# Mutating a nanobody against a Conchiformibius STAS domain

The nanobody covered a largely hydrophobic patch of helices, and the loop beside it, on a STAS domain-containing protein from Conchiformibius. All structures and binding outcomes here came from modelling, and none was measured.

Target sequence: MHTGIREGCLYVNGTATAHTVTASAYRQFVEQCARSEVHSVDFSGLQRADSVCIGLLLAALRRPQGAPALRGLPESARELAKLYEIQDFFQEQTSF

Starting nanobody: EVQLVESGGGLVQAGGSLRLSCVASGIDLSKSLLAWYRQPPGNERDWVATIIKKLILYADSVKGRFTVSRDNAKNTLYLQMNSLEPEDTATYYCWDNRNRIWGQGTLVTVSS

Co-folded model of the target and the binder:
């Protein structure tokens, strides 16, 4: 898993699985997400994600200054959020 | 009125245990993302644990020693702290994502 900040957006790329979200990768994500210039987190660069991605989303939501905008959530993460009945905390705009 | 009130802090010897409570008023805790934070003297607030629905997550520094639970009937969040270390010395806060509010905090001091 790779992360980088560009123009106030934290980009998450690669894979977000139990194997790839190491302790150091998780700490880096949490630190970057907490920065005052970060207003959004974009997950659209993830090729694969499992339940560990829920941990990243919850770290963003617990940010005391307020959750950043969450974009490009993987389908697997959205389905797990529904299973856990927490999808309302990850509301994205839907097209009608 | 929306309010969170922490209690159960105090002075304890290293290796000891404490149970903190966070009682909510005007908030349905069963529908909230709740977190415990702690602020060591002279430092920033650090995340300790989160509970949302059935999911519970802990900071690595407290895993295996701290346990979060929620009593929905009493509208109360708990933090059971075991095997306390001097580094656990801090003011402990509960936080509610939905209303973006903190409690007043409860001080835990762990002596060696």
């Amino acid at each position: 898993m790779h992360t980088g900040i560009r123009e106030g957006c934290l980009y998450v790329n690669g894979t977000a699985t139990a194997h790839t979200v190491t302790a150091s990768a998780y700490r880096q994500f949490v630190e970057q997400c907490a920065r005052s210039e970060v207003h959004s987190v974009d997950f659209s660069g993830l090729q694969r994600a499992d339940s560990v991605c829920i941990g990243l989303l919850l770290a963003a939501l617990r940010r005391p200054q307020g959750a950043p905008a969450l974009r490009g959530l993987p389908e697997s993460a959205r389905e797990l959020a529904k299973l856990y009945e927490i999808q309302d905390f990850f509301q994205e705009q839907t097209s009608f | 009125e929306v309010q969170l009130v922490e209690s159960g802090g105090g002075l304890v010897q290293a290796g000891g245990s404490l149970r903190l409570s966070c009682v909510a008023s005007g908030i349905d805790l069963s529908k909230s993302l709740l977190a415990w934070y702690r602020q060591p003297p002279g430092n920033e607030r650090d995340w300790v644990a989160t509970i949302i629905k059935k999911l519970i997550l802990y900071a690595d520094s407290v895993k295996g020693r701290f346990t979060v639970s929620r009593d929905n009937a009493k509208n109360t969040l708990y933090l059971q702290m075991n095997s306390l270390e001097p580094e656990d010395t801090a003011t402990y806060y509960c936080w509610d994502n939905r209303n973006r509010i903190w409690g007043q905090g409860t001080l835990v001091t762990v002596s060696s």

Numbering runs sequentially along each chain, without an antibody scheme. The target's helices presented L58, L61, R62, Y84, I86 and F89, and the loop ran from R63 to A67. Each round mutated the incumbent, the best binder so far, and was judged against it.

## Round 1: K31L, W95H

The pair was predicted to weaken binding greatly, and no reliable pose emerged. K31 in CDR1 had only grazed target F89, while W95 in CDR3 had rested against target R62 and P64. Histidine offers less surface, though either mutation could have been responsible.

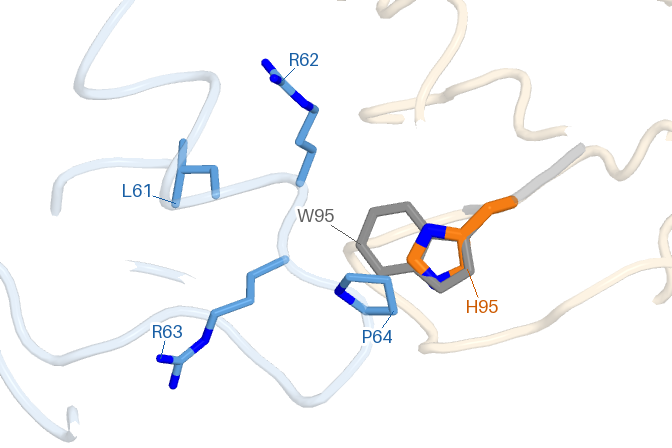
W95H overlaid on the earlier pose near target L61 to P64, with the old side chain gray, the new one orange and target residues blue. Only one of the repeated predictions is pictured each time, with dashes for its possible hydrogen bonds; the text counts only contacts that most of the models share.

## Round 2: T50K

This CDR2 mutation brought a large predicted loss. Threonine had lightly touched target R62, and the lysine variant could not be placed reliably. A long, positive side chain may be unwelcome beside that arginine.

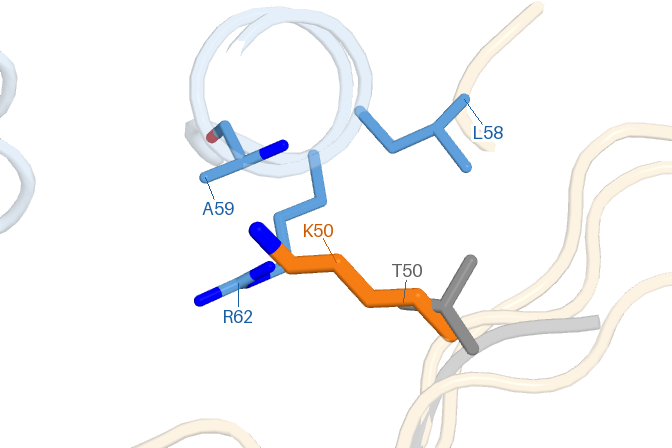
T50K overlaid on the earlier pose near target L58, A59 and R62.

## Round 3: L33F, I52L

Together these were predicted to impair binding. The pose shifted, with F33 in CDR1 adding target A67 to its contacts with L61 and F89. In CDR2, L52 kept target F89 but lost L58 and I86, suggesting poorer coverage of the hydrophobic patch.

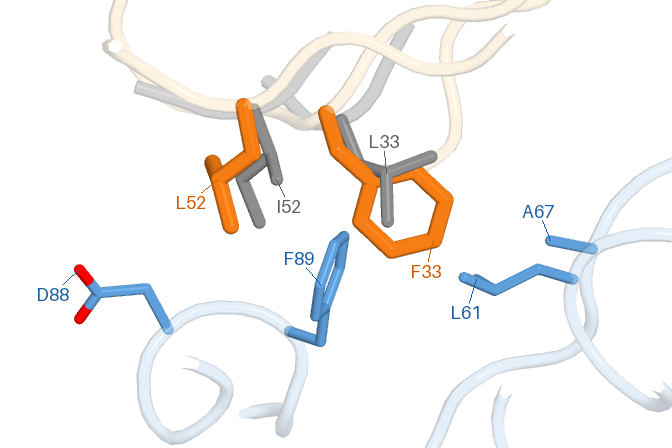
L33F and I52L near target L61, A67 and F89, with the old binder overlaid on the new pose.

## Round 4: K53R, L55I

These CDR2 mutations were predicted to be harmless but no real help, and were not kept. R53 hydrogen-bonded to the backbone of target E85, and I55 extended from target Y84 to L58 and I86. The added contacts did not translate into a gain.

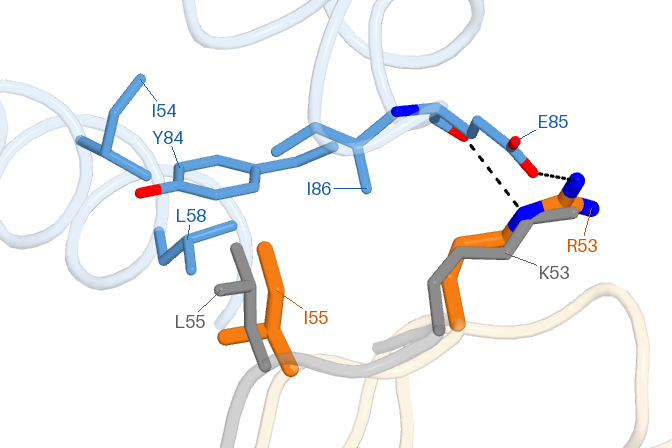
K53R and L55I beside target L58, Y84, E85 and I86.

## Round 5: L33F

Alone, L33F was predicted to be very harmful. Leucine had nestled against target L61 and F89, whereas phenylalanine left the pose uncertain. The ring may have been too bulky among its current neighbours.

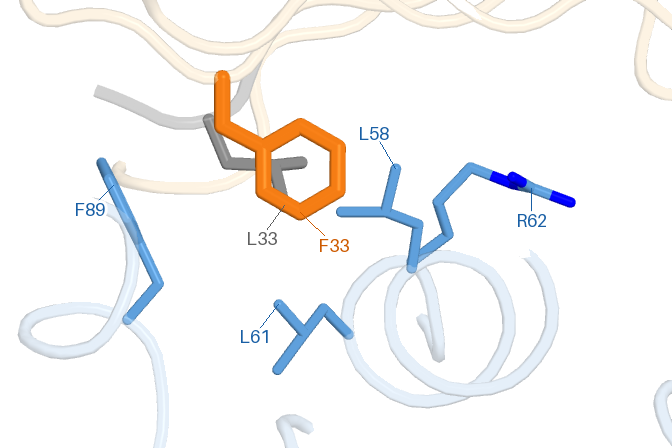
L33F beside target L58, L61, R62 and F89.

## Round 6: K31Q, S32G, T50R, R100Y

A large predicted loss followed, with no dependable pose. The original residues had only brushed target F89, R62, G66 and A67. T50R again put positive charge near target R62, but its effect was not isolated.

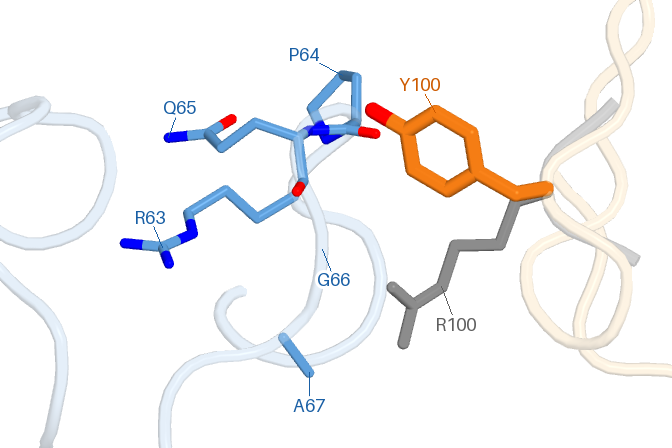
R100Y overlaid on the earlier pose near target R63 to A67.

## Round 7: S32D, I52V, K53Y, L57R

This set was predicted to weaken binding severely, and the model found no convincing complex. Binder I52, K53 and L57 had together covered target L58, E85, I86 and F89. Changing so much of CDR2 may have unseated it.

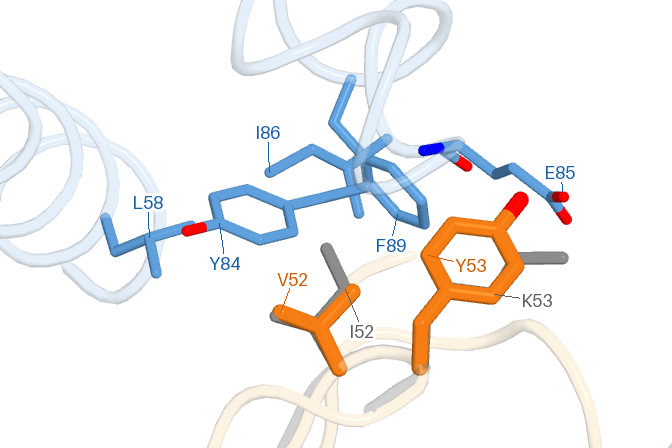
I52V and K53Y overlaid on the earlier pose near target L58, E85, I86 and F89.

## Round 8: N97E

Predicted binding fell sharply, leaving no trustworthy pose. N97 in CDR3 had hydrogen-bonded to the backbone of target L61. Glutamate has no side-chain hydrogen-bond donor, and its charge probably suited this hydrophobic edge poorly.

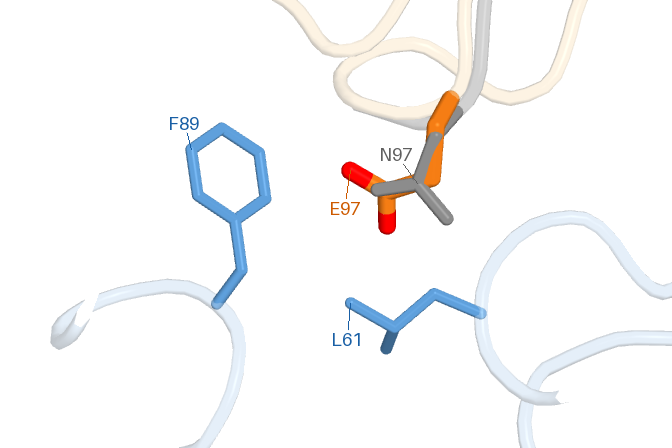
N97E overlaid on the earlier pose near target L61 and F89.

## Round 9: W95F

W95F was predicted to impair binding badly, again without a settled pose. Phenylalanine is aromatic too, so tryptophan's broader ring system probably mattered against target R62 and P64.

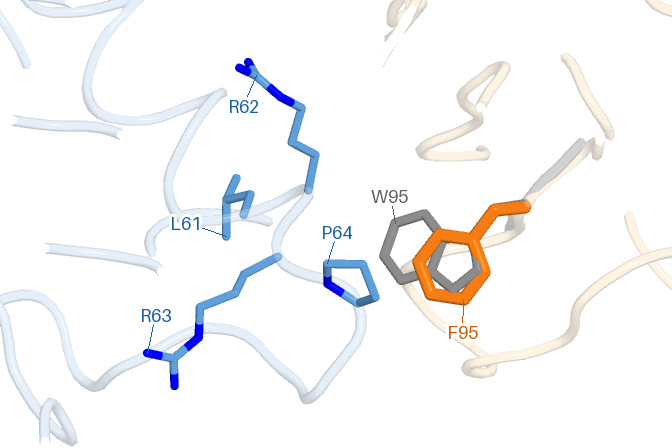
W95F overlaid on the earlier pose near target L61 to P64.

## Round 10: L55I, L57E

The pair gave a predicted gain and became the incumbent. I55 added target I86 to its contact with Y84, E57 still lay against target L58, and binder L33 reached target R62. Glutamate may complement that nearby arginine, though no salt bridge appeared and neither mutation was tested alone.

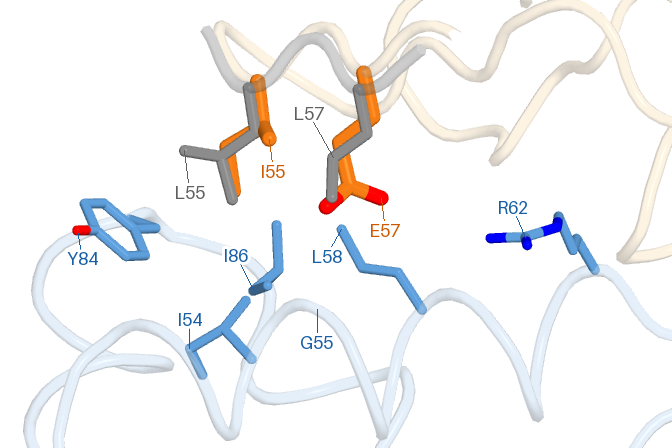
L55I and L57E beside target L58, R62, Y84 and I86.

## Round 11: S32P, L33Y, I55V, R98Q

These were predicted to be harmful. Y33 hydrogen-bonded to the backbone of target L61 but lost R62, and V55 traded target I86 for L58. Framework Y37 also lost its hold on target R62 and P64, which may have outweighed Q98's closer contact with target F89.

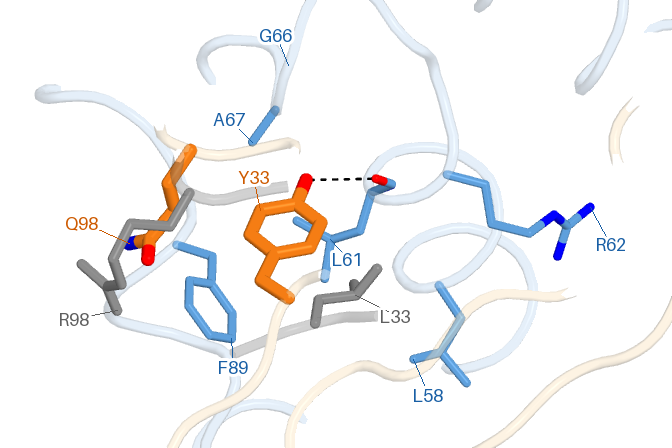
L33Y and R98Q near target L61, R62 and F89.

## Round 12: S32R, T50V, N97R, R100Y

The outcome was a large predicted loss, despite new salt bridges from R97 to target E92 and from K53 to target E85. R97 gave up the hydrogen bond to target L61's backbone, and Y100 lost the one the incumbent's R100 made to target Q65. No single cause could be assigned.

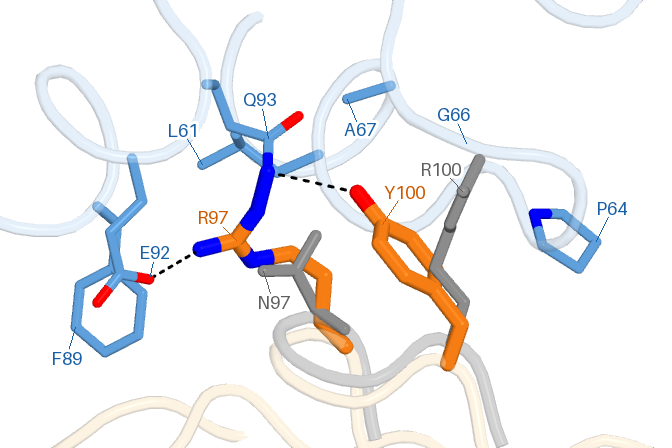
N97R and R100Y near target L61, G66 and E92.

## Round 13: N97Q

N97Q was predicted to strengthen binding and was carried forward. The longer amide lost the hydrogen bond to target L61 and only skimmed L61, A67 and F89, so the contacts did not explain the gain.

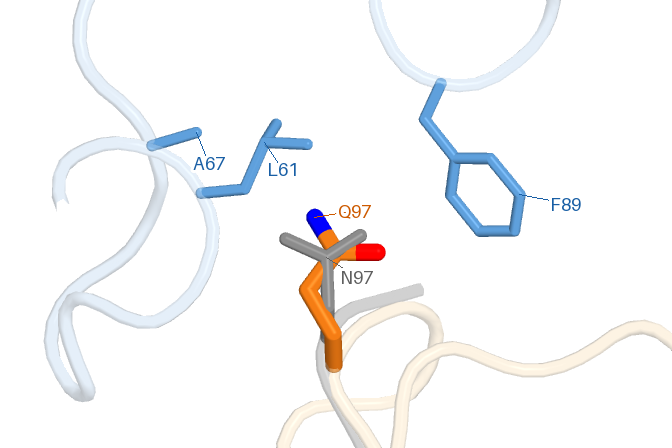
N97Q beside target L61, A67 and F89.

## Round 14: S32M, T50Q

The two were predicted to be very harmful, yielding no credible pose. Serine had sat lightly by target F89, and threonine by target R62. Glutamine is neutral, so if position 50 was responsible, size may matter as well as charge.

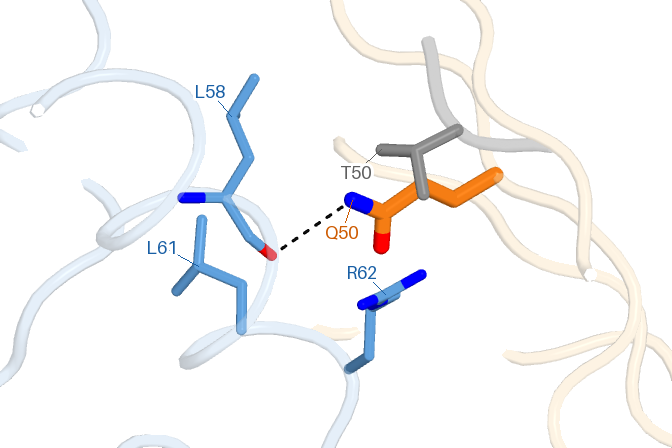
T50Q beside target L58, L61 and R62.

## Round 15: Q97A, R100W

Here the predicted loss was large, and the binder took a different pose. W100 abandoned the hydrogen bond to target Q65 for a patch around target V21, Y26 and L56, while A97 moved toward target G55 and L58. The exposed tryptophan may have favored a competing site.

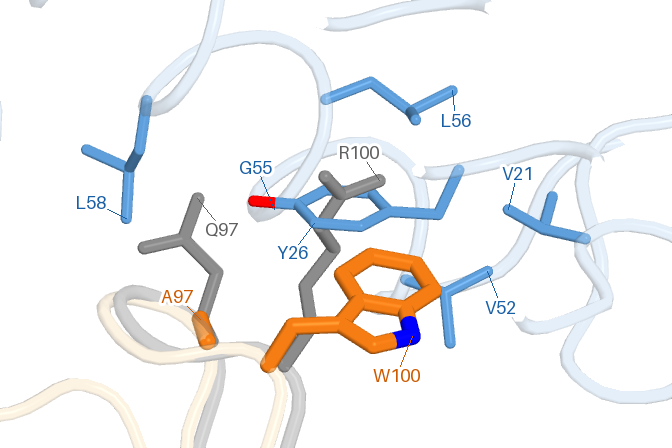
R100W and Q97A near target V21, Y26, L56 and L58, with the old binder overlaid on the new pose.

## Round 16: S32E, L33F, I52V, R98K

This combination was predicted to improve binding and became the incumbent. F33 spanned target L58, L61, R62 and F89, V52 withdrew from target L58, and K53 formed a salt bridge with target E85. E32 and K98 made little or no contact. Valine may have made room for the ring that fared poorly in rounds 3 and 5, although no variant isolated that pairing.

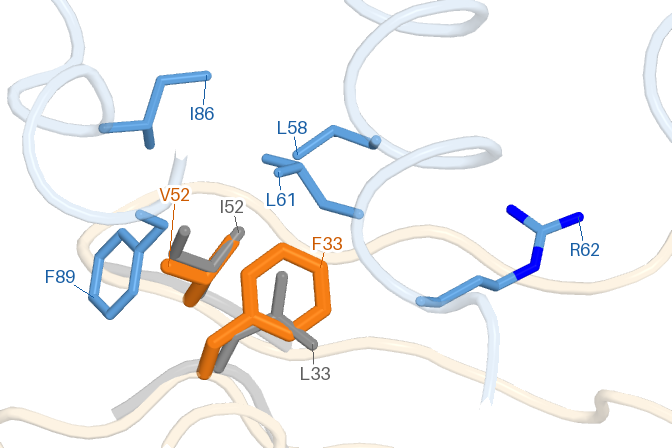
L33F and I52V beside target L58, L61, R62, I86 and F89.

## Round 17: Q97Y

Q97Y was predicted to weaken binding. In the incumbent, Q97 had hydrogen-bonded to the backbone of target F89. Tyrosine leaned on target L61 and F89 instead, and binder Y37 lost target P64, suggesting that the bulk disturbed the fit.

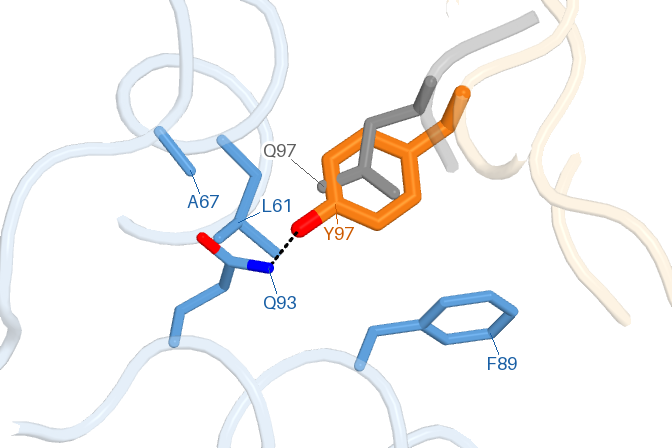
Q97Y near target L61, A67 and F89.

## Round 18: F33I, I55L

A predicted loss resulted. I33 no longer reached target L58 or R62, L55 also lost target L58, and binder K53's salt bridge with target E85 disappeared. Both side chains stayed hydrophobic, so shape probably mattered.

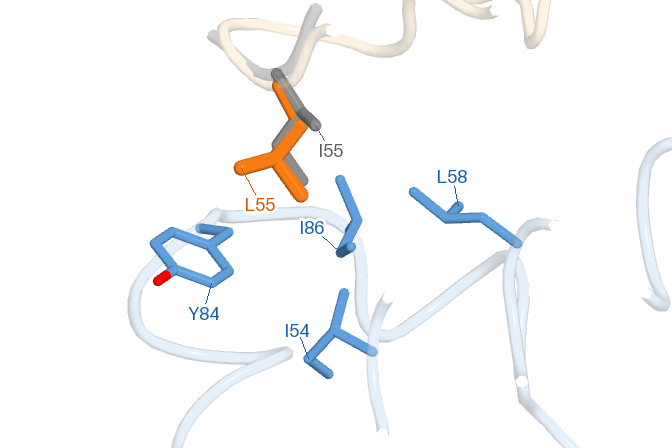
I55L beside target L58, Y84 and I86.

## Round 19: E32S, K53R, K54R, R100N

Predicted binding was essentially unchanged, and the incumbent stayed. R53 moved its salt bridge from target E85 to D88, and R54 hydrogen-bonded to the backbone of target L83. N100 lost the bond to target Q65, so the changes may have cancelled out.

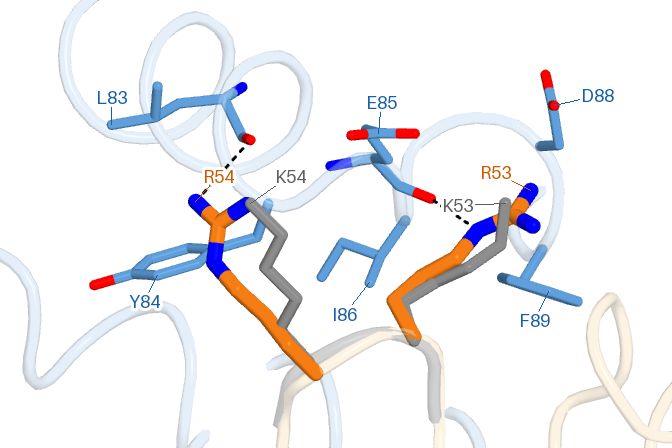
K53R and K54R near target L83, E85 and D88.

## The final design

The round 16 design was best overall, with a confidently modelled interface and a large predicted gain over the start. It carried S32E, L33F, I52V, L55I, L57E, N97Q and R98K.

Final nanobody: EVQLVESGGGLVQAGGSLRLSCVASGIDLSKEFLAWYRQPPGNERDWVATIVKKIIEYADSVKGRFTVSRDNAKNTLYLQMNSLEPEDTATYYCWDQKNRIWGQGTLVTVSS

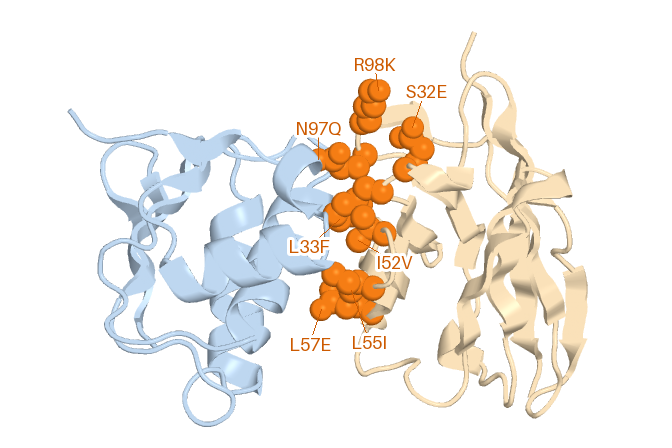
The final complex, with the target pale blue, the binder pale orange and side chains that differ from the start as orange spheres.

## What this target wants

The predictions favored close hydrophobic coverage of target L58, L61, I86 and F89, extending to Y84. Binder F33, V52 and I55 supplied it, with E57 also against target L58, but F33 appeared in a predicted gain only alongside V52 and the other round 16 mutations.

Around target R62 and P64, they favored a broad aromatic wall: W95, supported by framework Y37, W47 and W102, none of which was varied. At the rim, they favored a neutral glutamine at binder position 97, and accepted lysine or arginine at 53 near target E85. Binder R100 reached the backbone of target Q65, though a variant without that bond fared about as well.

The predictions argued against shrinking W95, lengthening T50, or putting glutamate or tyrosine at 97. Aromatics at 100 appeared only in large predicted losses, always with other mutations. Extra hydrogen bonds and salt bridges did not by themselves signal stronger predicted binding.